User: This site on L-2,4-diaminobutyric acid acetyltransferase, from Alphaproteobacteria, mixes greasy side chains with polar, charged loops. How can a minibinder cover the former without stranding the latter?

Target: MSNETAEFAGADPVPDRSHTKSTLDVRIAPPVAEDAAEVNALIAACPPLDSNSLYANLIQCTHFAETCAVAWMGGKIAGWISGHRPPSDKDTFFLWQVAVRQDVRGRGLPRRMLAEIFARPAQSGVDRIQTSITRENEASWALFRNVSTWLGAPMREEIWFDREKHFGGRHASEFLVSIGPFSMTSIPT

Starting binder: MSEEEFERLLEILIELFEAGNGSAADALMVKIFEAGTPEQQHRVFVVYNAMTRAVNERRRERQ

The two are predicted to dock like this:
């Protein structure tokens, strides 16, 4: 599983396409290379997330920028989603990490960042979200249940990575969690 | 790169993480990424993220 700290607290309703105002004033956008250092620092400040190297974050902010998002509040990064479209499965968005700065948790920021990614023209055709979760990571399971409810789409799980890791039983199995199919036609562009 | 070479390098990457040699693992990940096809670039990041979680989880279990 992801060791990310992520919250969908606050019971934000799914937008109904009428005018909806958010109480959290953030700007959400794809990252650029210059954001990588602050992204790295945000992840380091979000235990139990483990920091990647700065170079890994730089690749995410450049090569994978179109499938990642930063949330800016007051000129500082308050939120981060990293993910990608698997080349062999163009309908899928694979979520890697969600990081939310502690002072803005519980206010629907992960949902807003996902909605912004899926609204991008380059991400048209996405109808499934996947991620990898250990069975004991209750926060990540709760996050994905909220996403399933938000999208109105079924959630399913299967064992995925226990063999690939070569842990000899020292690591919990990683479940591939999938939500879909869903339609983004209800999300304004 | 060939799939045979890619799989061999992934095994080495996993071994570096298991040995606790994170900076060598980071350097190898970069080399695999730069030489890889789009599918290989995707796969190496999936493996890299999974191994980072595994090392971190093992550390927590010892506490």
């Amino acid at each position: 599983m992801s060791n990310e700290t992520a919250e969908f607290a606050g019971a934000d309703p799914v937008p109904d396409r009428s005018h909806t105002k958010s109480t959290l004033d953030v700007r959400i956008a794809p990252p650029v290379a210059e954001d990588a250092a602050e992204v790295n620092a945000l992840i380091a400040a979000c235990p139990p997330l483990d920091s990647n190297s700065l170079y890994a974050n730089l690749i995410q902010c450049t090569h994978f920028a179109e499938t990642c998002a930063v949330a800016w509040m007051g000129g500082k990064i308050a939120g981060w989603i990293s993910g990608h479209r698997p080349p062999s499965d163009k309908d899928t968005f694979f979520l890697w990490q969600v990081a939310v700065r502690q002072d803005v948790r519980g206010r629907g920021l992960p949902r807003r960042m996902l909605a912004e990614i899926f609204a991008r023209p380059a991400q048209s055709g996405v109808d499934r979200i996947q991620t990898s979760i250990t069975r004991e990571n209750e926060a990540s399971w709760a996050l994905f249940r909220n996403v399933s409810t938000w999208l109105g789409a079924p959630m399913r799980e299967e064992i995925w990575f226990d063999r690939e890791k070569h842990f000899g039983g020292r690591h919990a199995s990683e479940f591939l969690v999938s939500i879909g199919p869903f339609s983004m036609t209800s999300i304004p562009t | 790169m060939s799939e045979e070479e890619f799989e061999r390098l992934l095994e080495i990457l996993i071994e570096l993480f298991e040995a606790g040699n994170g900076s060598a693992a980071d350097a190898l990940m970069v080399k695999i990424f730069e030489a890889g096809t789009p599918e290989q670039q995707h796969r190496v990041f999936v493996v890299y993220n999974a191994m980072t979680r595994a090392v971190n989880e093992r550390r927590r279990e010892r506490q």

Reply: In principle, by matching shape and replacing displaced water with hydrogen bonds. Every structure here, and every gain, loss or tie, is computed rather than measured. Each mutant is compared with the working design, the best so far.

User: Which way does H42Q/F45K/T52N push predicted binding?

Reply: Downward. These edits make the binder's third helix more polar, but neither version docks reliably, so contacts cannot explain the drop.

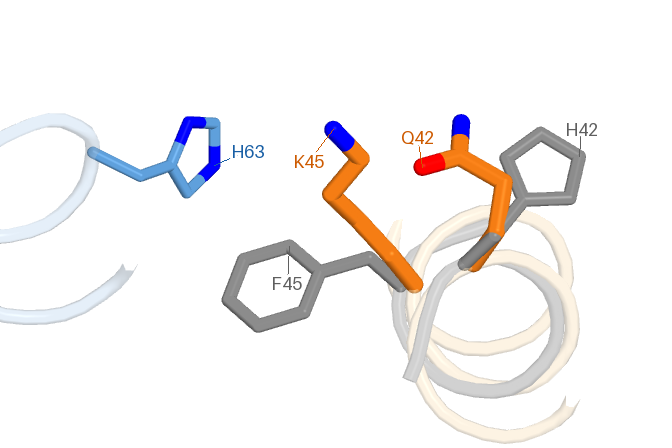
F45K and H42Q with target His63, the old binder overlaid on the new pose; old side chains are gray, new ones orange and target residues blue. Dashes in these pictures mark polar contacts in a single prediction; the description keeps to bonds found in a majority of the models.

User: How does E11Q/E18R/A50L affect binding's computed favourability?

Reply: It barely changes. The first helix loses acidic groups and the third gains a leucine, yet placement stays uncertain. The starting design stays.

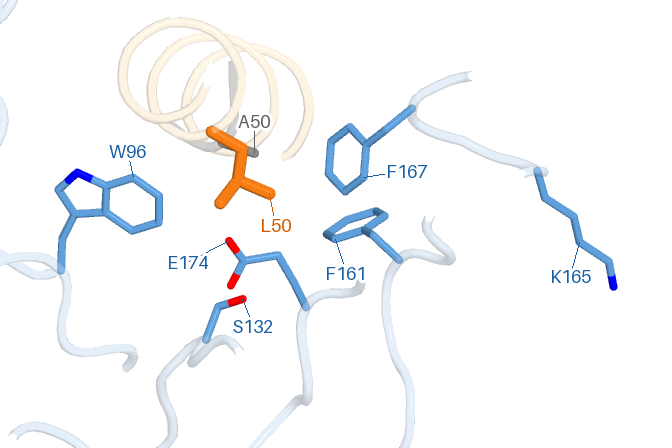
A50L with target Trp96, Ser132, Phe161 and Glu174.

User: Plainly, does I14E/F45W/N56Y help or harm predicted binding?

Reply: It harms. The first helix trades grease for charge and the third gains aromatic bulk, without settling the binder's position.

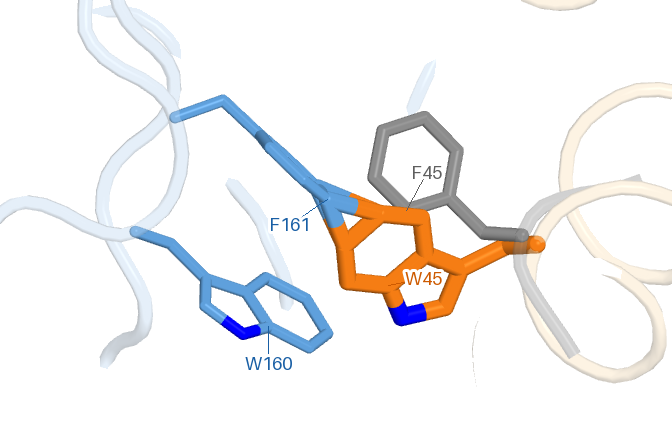
F45W with target Trp160 and Phe161, the old binder overlaid on the new pose.

User: Is E11S/F33Q/E57M expected to strengthen binding?

Reply: No, it probably weakens it. Glutamine replaces a ring on the second helix and two acids go, but no dependable contacts show what matters.

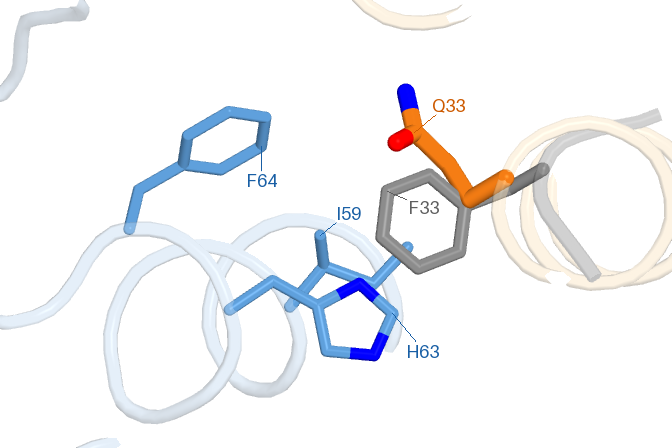
F33Q with target Ile59, His63 and Phe64.

User: Does V30A/F45N/R60K leave the target more firmly held in the model?

Reply: No, less firmly. The second and third helices lose hydrophobic surface while position 60 stays positive. Docking remains unresolved.

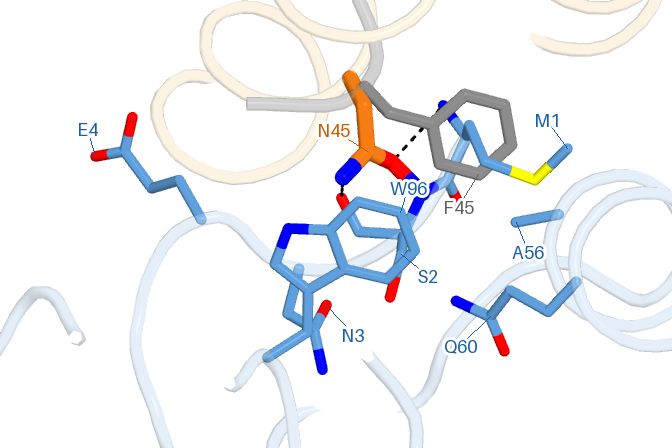
F45N with target Ala56, Gln60 and Trp96.

User: Where does F33S/Y48N/R59Y send predicted binding?

Reply: Down. Binder rings at 33 and 48 become small polar groups, perhaps leaving less to bury, though no trustworthy pose supports that.

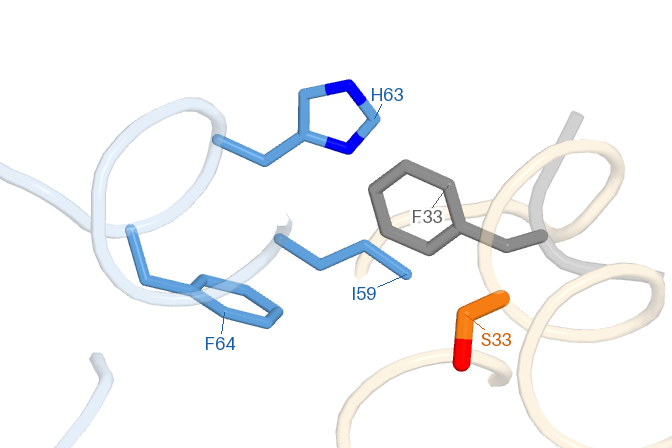
F33S with target Ile59, His63 and Phe64.

User: What does E11A/H42I/F45K do to computed binding favourability?

Reply: It lowers it. Lysine again replaces the binder's Phe45, and burying charge is costly, but the companion edits and uncertain placement leave the cause open.

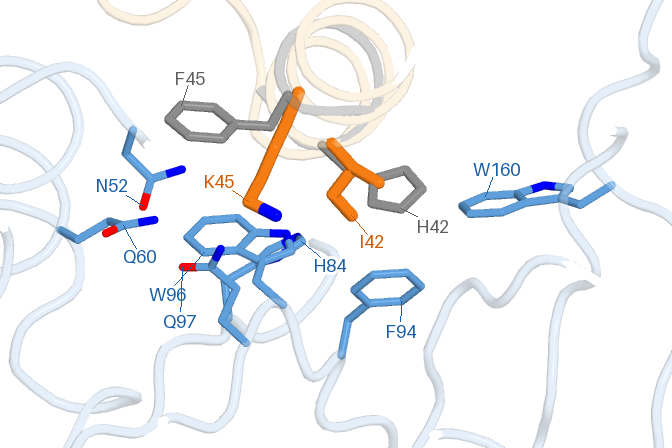
F45K and H42I with target His84, Phe94 and Trp96, the old binder overlaid on the new pose.

User: Does I14S/Y48W/M51L help or harm predicted binding?

Reply: Neither, really. The first helix loses a hydrophobic group and the third gets conservative swaps. The binder still finds no definite seat, and the starting design stays.

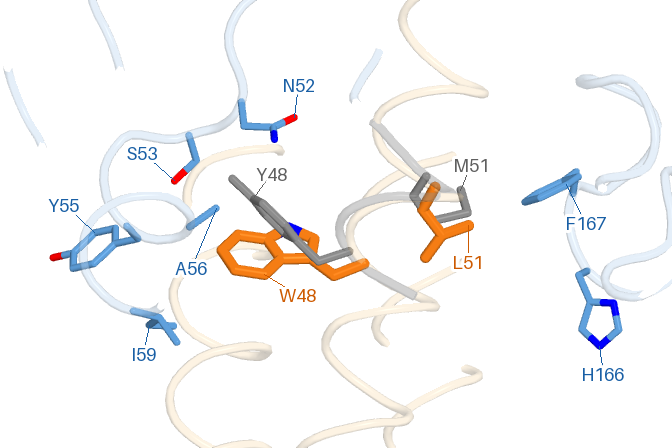
Y48W and M51L with target Ser53, Ala56, His166 and Phe167.

User: Is A50I/T52Y/A54Q likely to strengthen modelled binding?

Reply: Yes, and it becomes the working design. With larger side chains on the third helix, a credible pose appears. Binder Ile50 rests against target Ser132, Phe161 and Glu174. Binder Tyr52 lies along the target's Asp50–Asn52 loop, hydrogen-bonding to its backbone, while binder Gln54 bonds to target Glu174 and the Ala172 backbone. Added burial and directional bonds plausibly anchor the helix together.

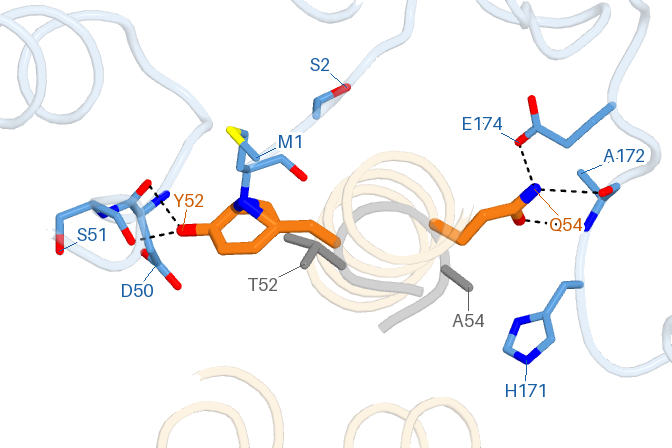
T52Y and A54Q with target Asp50, Ser51, Ala172 and Glu174.

User: Is the predicted grip firmer with E39F/F45L/R53S?

Reply: No, far looser, and the pose becomes unreliable. In the working design, binder Glu39 hydrogen-bonds to target Ser88, Phe45 nestles among target Ala56, Ile59, Gln60, Phe64 and Trp96, and Arg53 forms salt bridges with target Glu4 and Glu174. Any of these losses could matter.

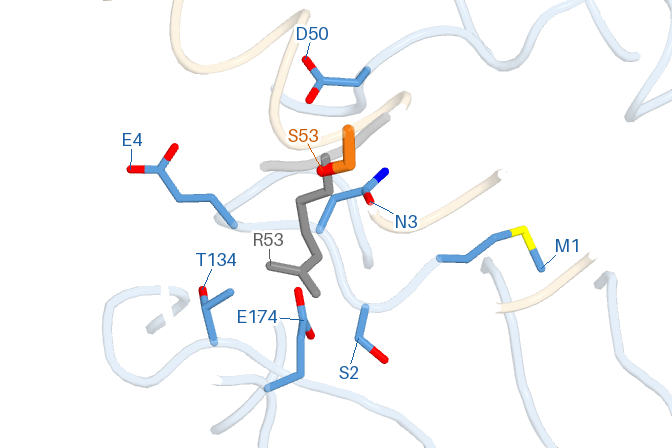
R53S with target Glu4 and Glu174.

User: Which way does P38M/Y52H/R53L move predicted binding?

Reply: Sharply downward, with docking uncertain again. Binder Pro38 no longer supplies its ring to target Pro87, histidine may not reach the loop backbone as Tyr52 does, and leucine cannot form Arg53's salt bridges.

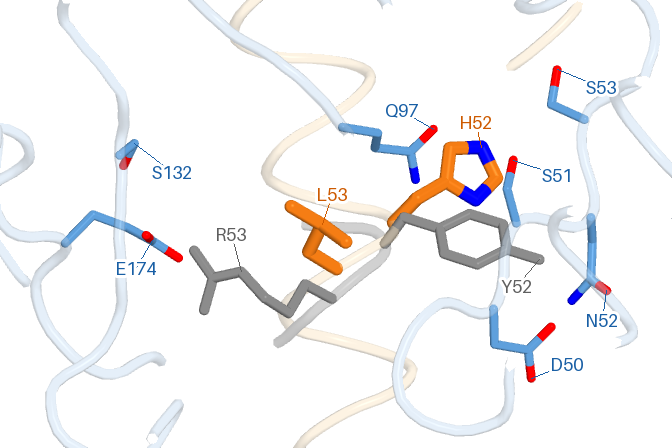
R53L and Y52H with target Asp50, Ser51 and Glu174.

User: How does computed binding favourability respond to E18D/M51N/R53P?

Reply: It falls, and the pose is no longer dependable. Binder Glu18 pairs with target Arg170 and, like Met51, touches target His171; shorter replacements may not reach. Proline also removes Arg53's charge and may distort the helix.

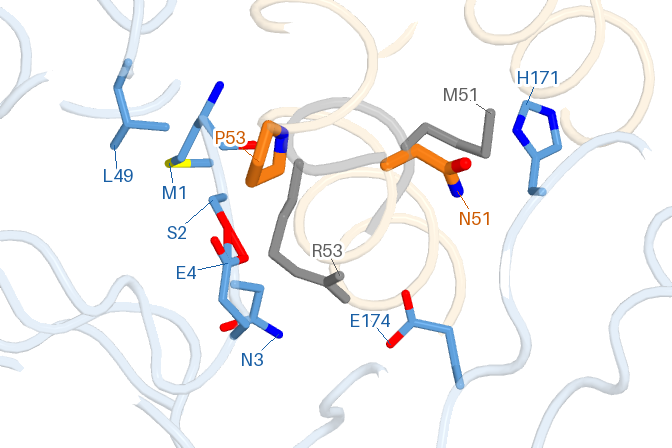
R53P and M51N with target Glu4, His171 and Glu174, the mutant overlaid on the earlier pose.

User: Plainly, does F33T/V46A/I50L help or harm modelled binding?

Reply: It harms greatly, leaving placement unclear. Binder Phe33 covers target Ile59, His63 and Phe64, and binder Val46 meets target Phe94 and Trp160. Shrinking both probably leaves gaps, while leucine branches differently from Ile50.

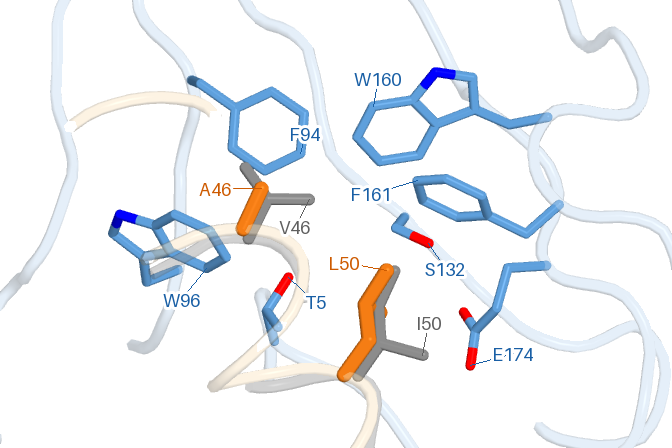
I50L and V46A with target Phe94, Trp96, Trp160 and Phe161.

User: Is R53K/Q54M/N56A expected to strengthen binding?

Reply: No, it probably weakens it, though the pose survives. Binder Lys53 keeps the bridge to target Glu174 but not Glu4. Met54 trades glutamine's hydrogen bonds for contact with target Arg170 and His171, and Ala56 touches target Asp50, which asparagine only grazes. Binder Arg58 also nears target Arg170, so repulsion may compound the lost bonds.

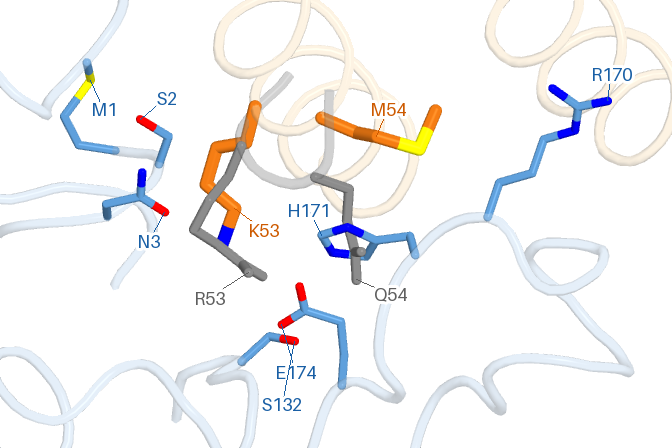
R53K and Q54M with target Arg170, His171 and Glu174.

User: Does F45M/V46T/N49Q hold the target more firmly in the model?

Reply: Yes, much more firmly, making it the working design. Flexible binder Met45 keeps phenylalanine's contacts except target Ala56. Thr46, shaped like valine, still meets target Phe94 and Trp160 and adds a hydrogen bond to Trp96. The longer Gln49 leans on that tryptophan, which asparagine only brushes, and binder Arg53 gains a bond to the target's Ser132 backbone. A better fit around Trp96 may explain the gain, but no edit is isolated.

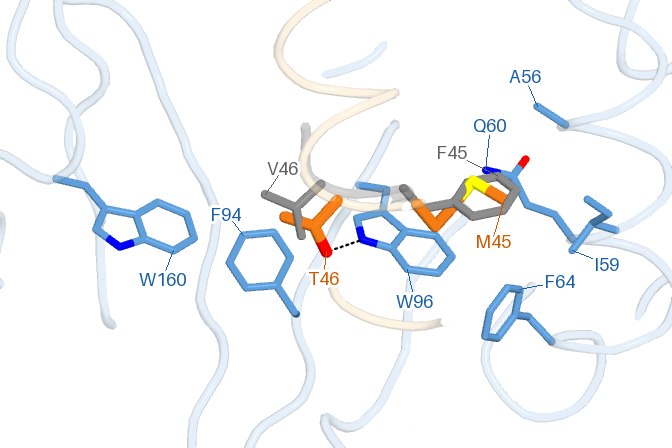
F45M and V46T with target Ile59, Phe64, Phe94, Trp96 and Trp160.

User: In which direction does E18M/E39Q/T46A push predicted binding?

Reply: Steeply downward. Binder Met18 still touches target His171 but loses its hydrogen bond and the Arg170 salt bridge. Gln39 gives up bonding to target Ser88 for contact with Pro87. Ala46 loses target Phe94, Trp160 and the Trp96 bond. The polar anchors and close fit probably both matter.

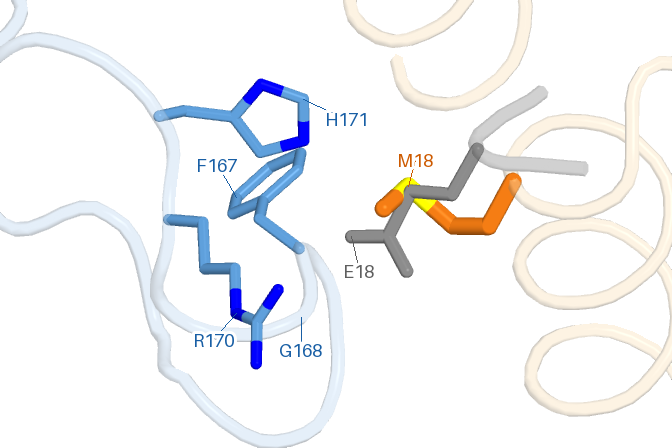
E18M with target Arg170 and His171.

User: How does M29L/P38D/V55A affect binding's computed favourability?

Reply: It rises, and these edits are kept. On the second helix, binder Leu29 retains target Ala56 but loses Ile59. Asp38 touches target Pro87 as proline does, and position 55 has no lasting contact either way. Those contacts don't explain the gain. A subtle shift might: binder Asp26 now engages target Ser53 and Tyr55, and binder Val47 reaches target Phe167, although Ile50 loses target Phe161.

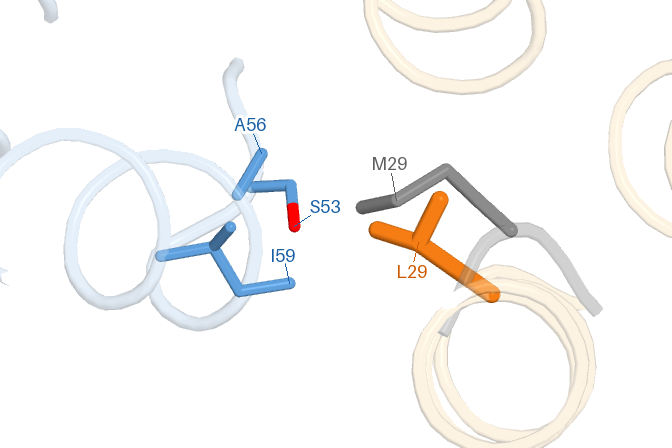
M29L with target Ser53, Ala56 and Ile59.

User: Which design is best overall?

Reply: That last one, carrying M29L/P38D/F45M/V46T/N49Q/A50I/T52Y/A54Q/V55A. It is predicted to bind far better than the start, with a well-defined interface.

Final binder: MSEEEFERLLEILIELFEAGNGSAADALLVKIFEAGTDEQQHRVMTVYQIMYRQANERRRERQ

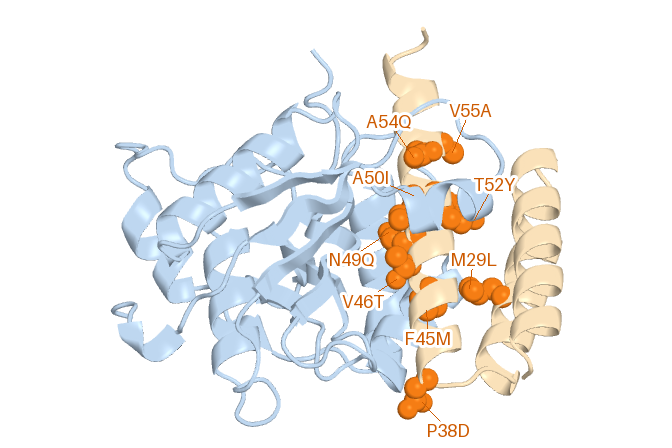
The final complex, with the target pale blue, the binder pale orange and side chains changed from the start as orange spheres.

User: What does this target want from a binder?

Reply: The predictions favor a third helix that covers the target's aromatic surface, though the grouped edits make each preference an inference. Binder Met45 and Phe33 supply hydrophobic bulk against target Ile59 and Phe64, and branched Ile50 meets target Trp160 and Phe167. Beside target Trp96, binder Thr46 and Gln49 combine close fit with hydrogen bonding, the latter to target Gln97.

At the rim, they favor polar side chains with reach: binder Arg53 and Gln54 for target Glu174, Glu18 for target Arg170, and Glu39 for target Ser88, with aromatic Tyr52 along the target's Ser51–Ser53 loop.

They disfavor mutants that shrink binder positions 33 or 46, replace Arg53, or strip the rim's bonding groups. At binder position 45, lysine, asparagine, tryptophan and leucine appear only in mutants predicted to bind worse, so shape seems to count as well as greasiness.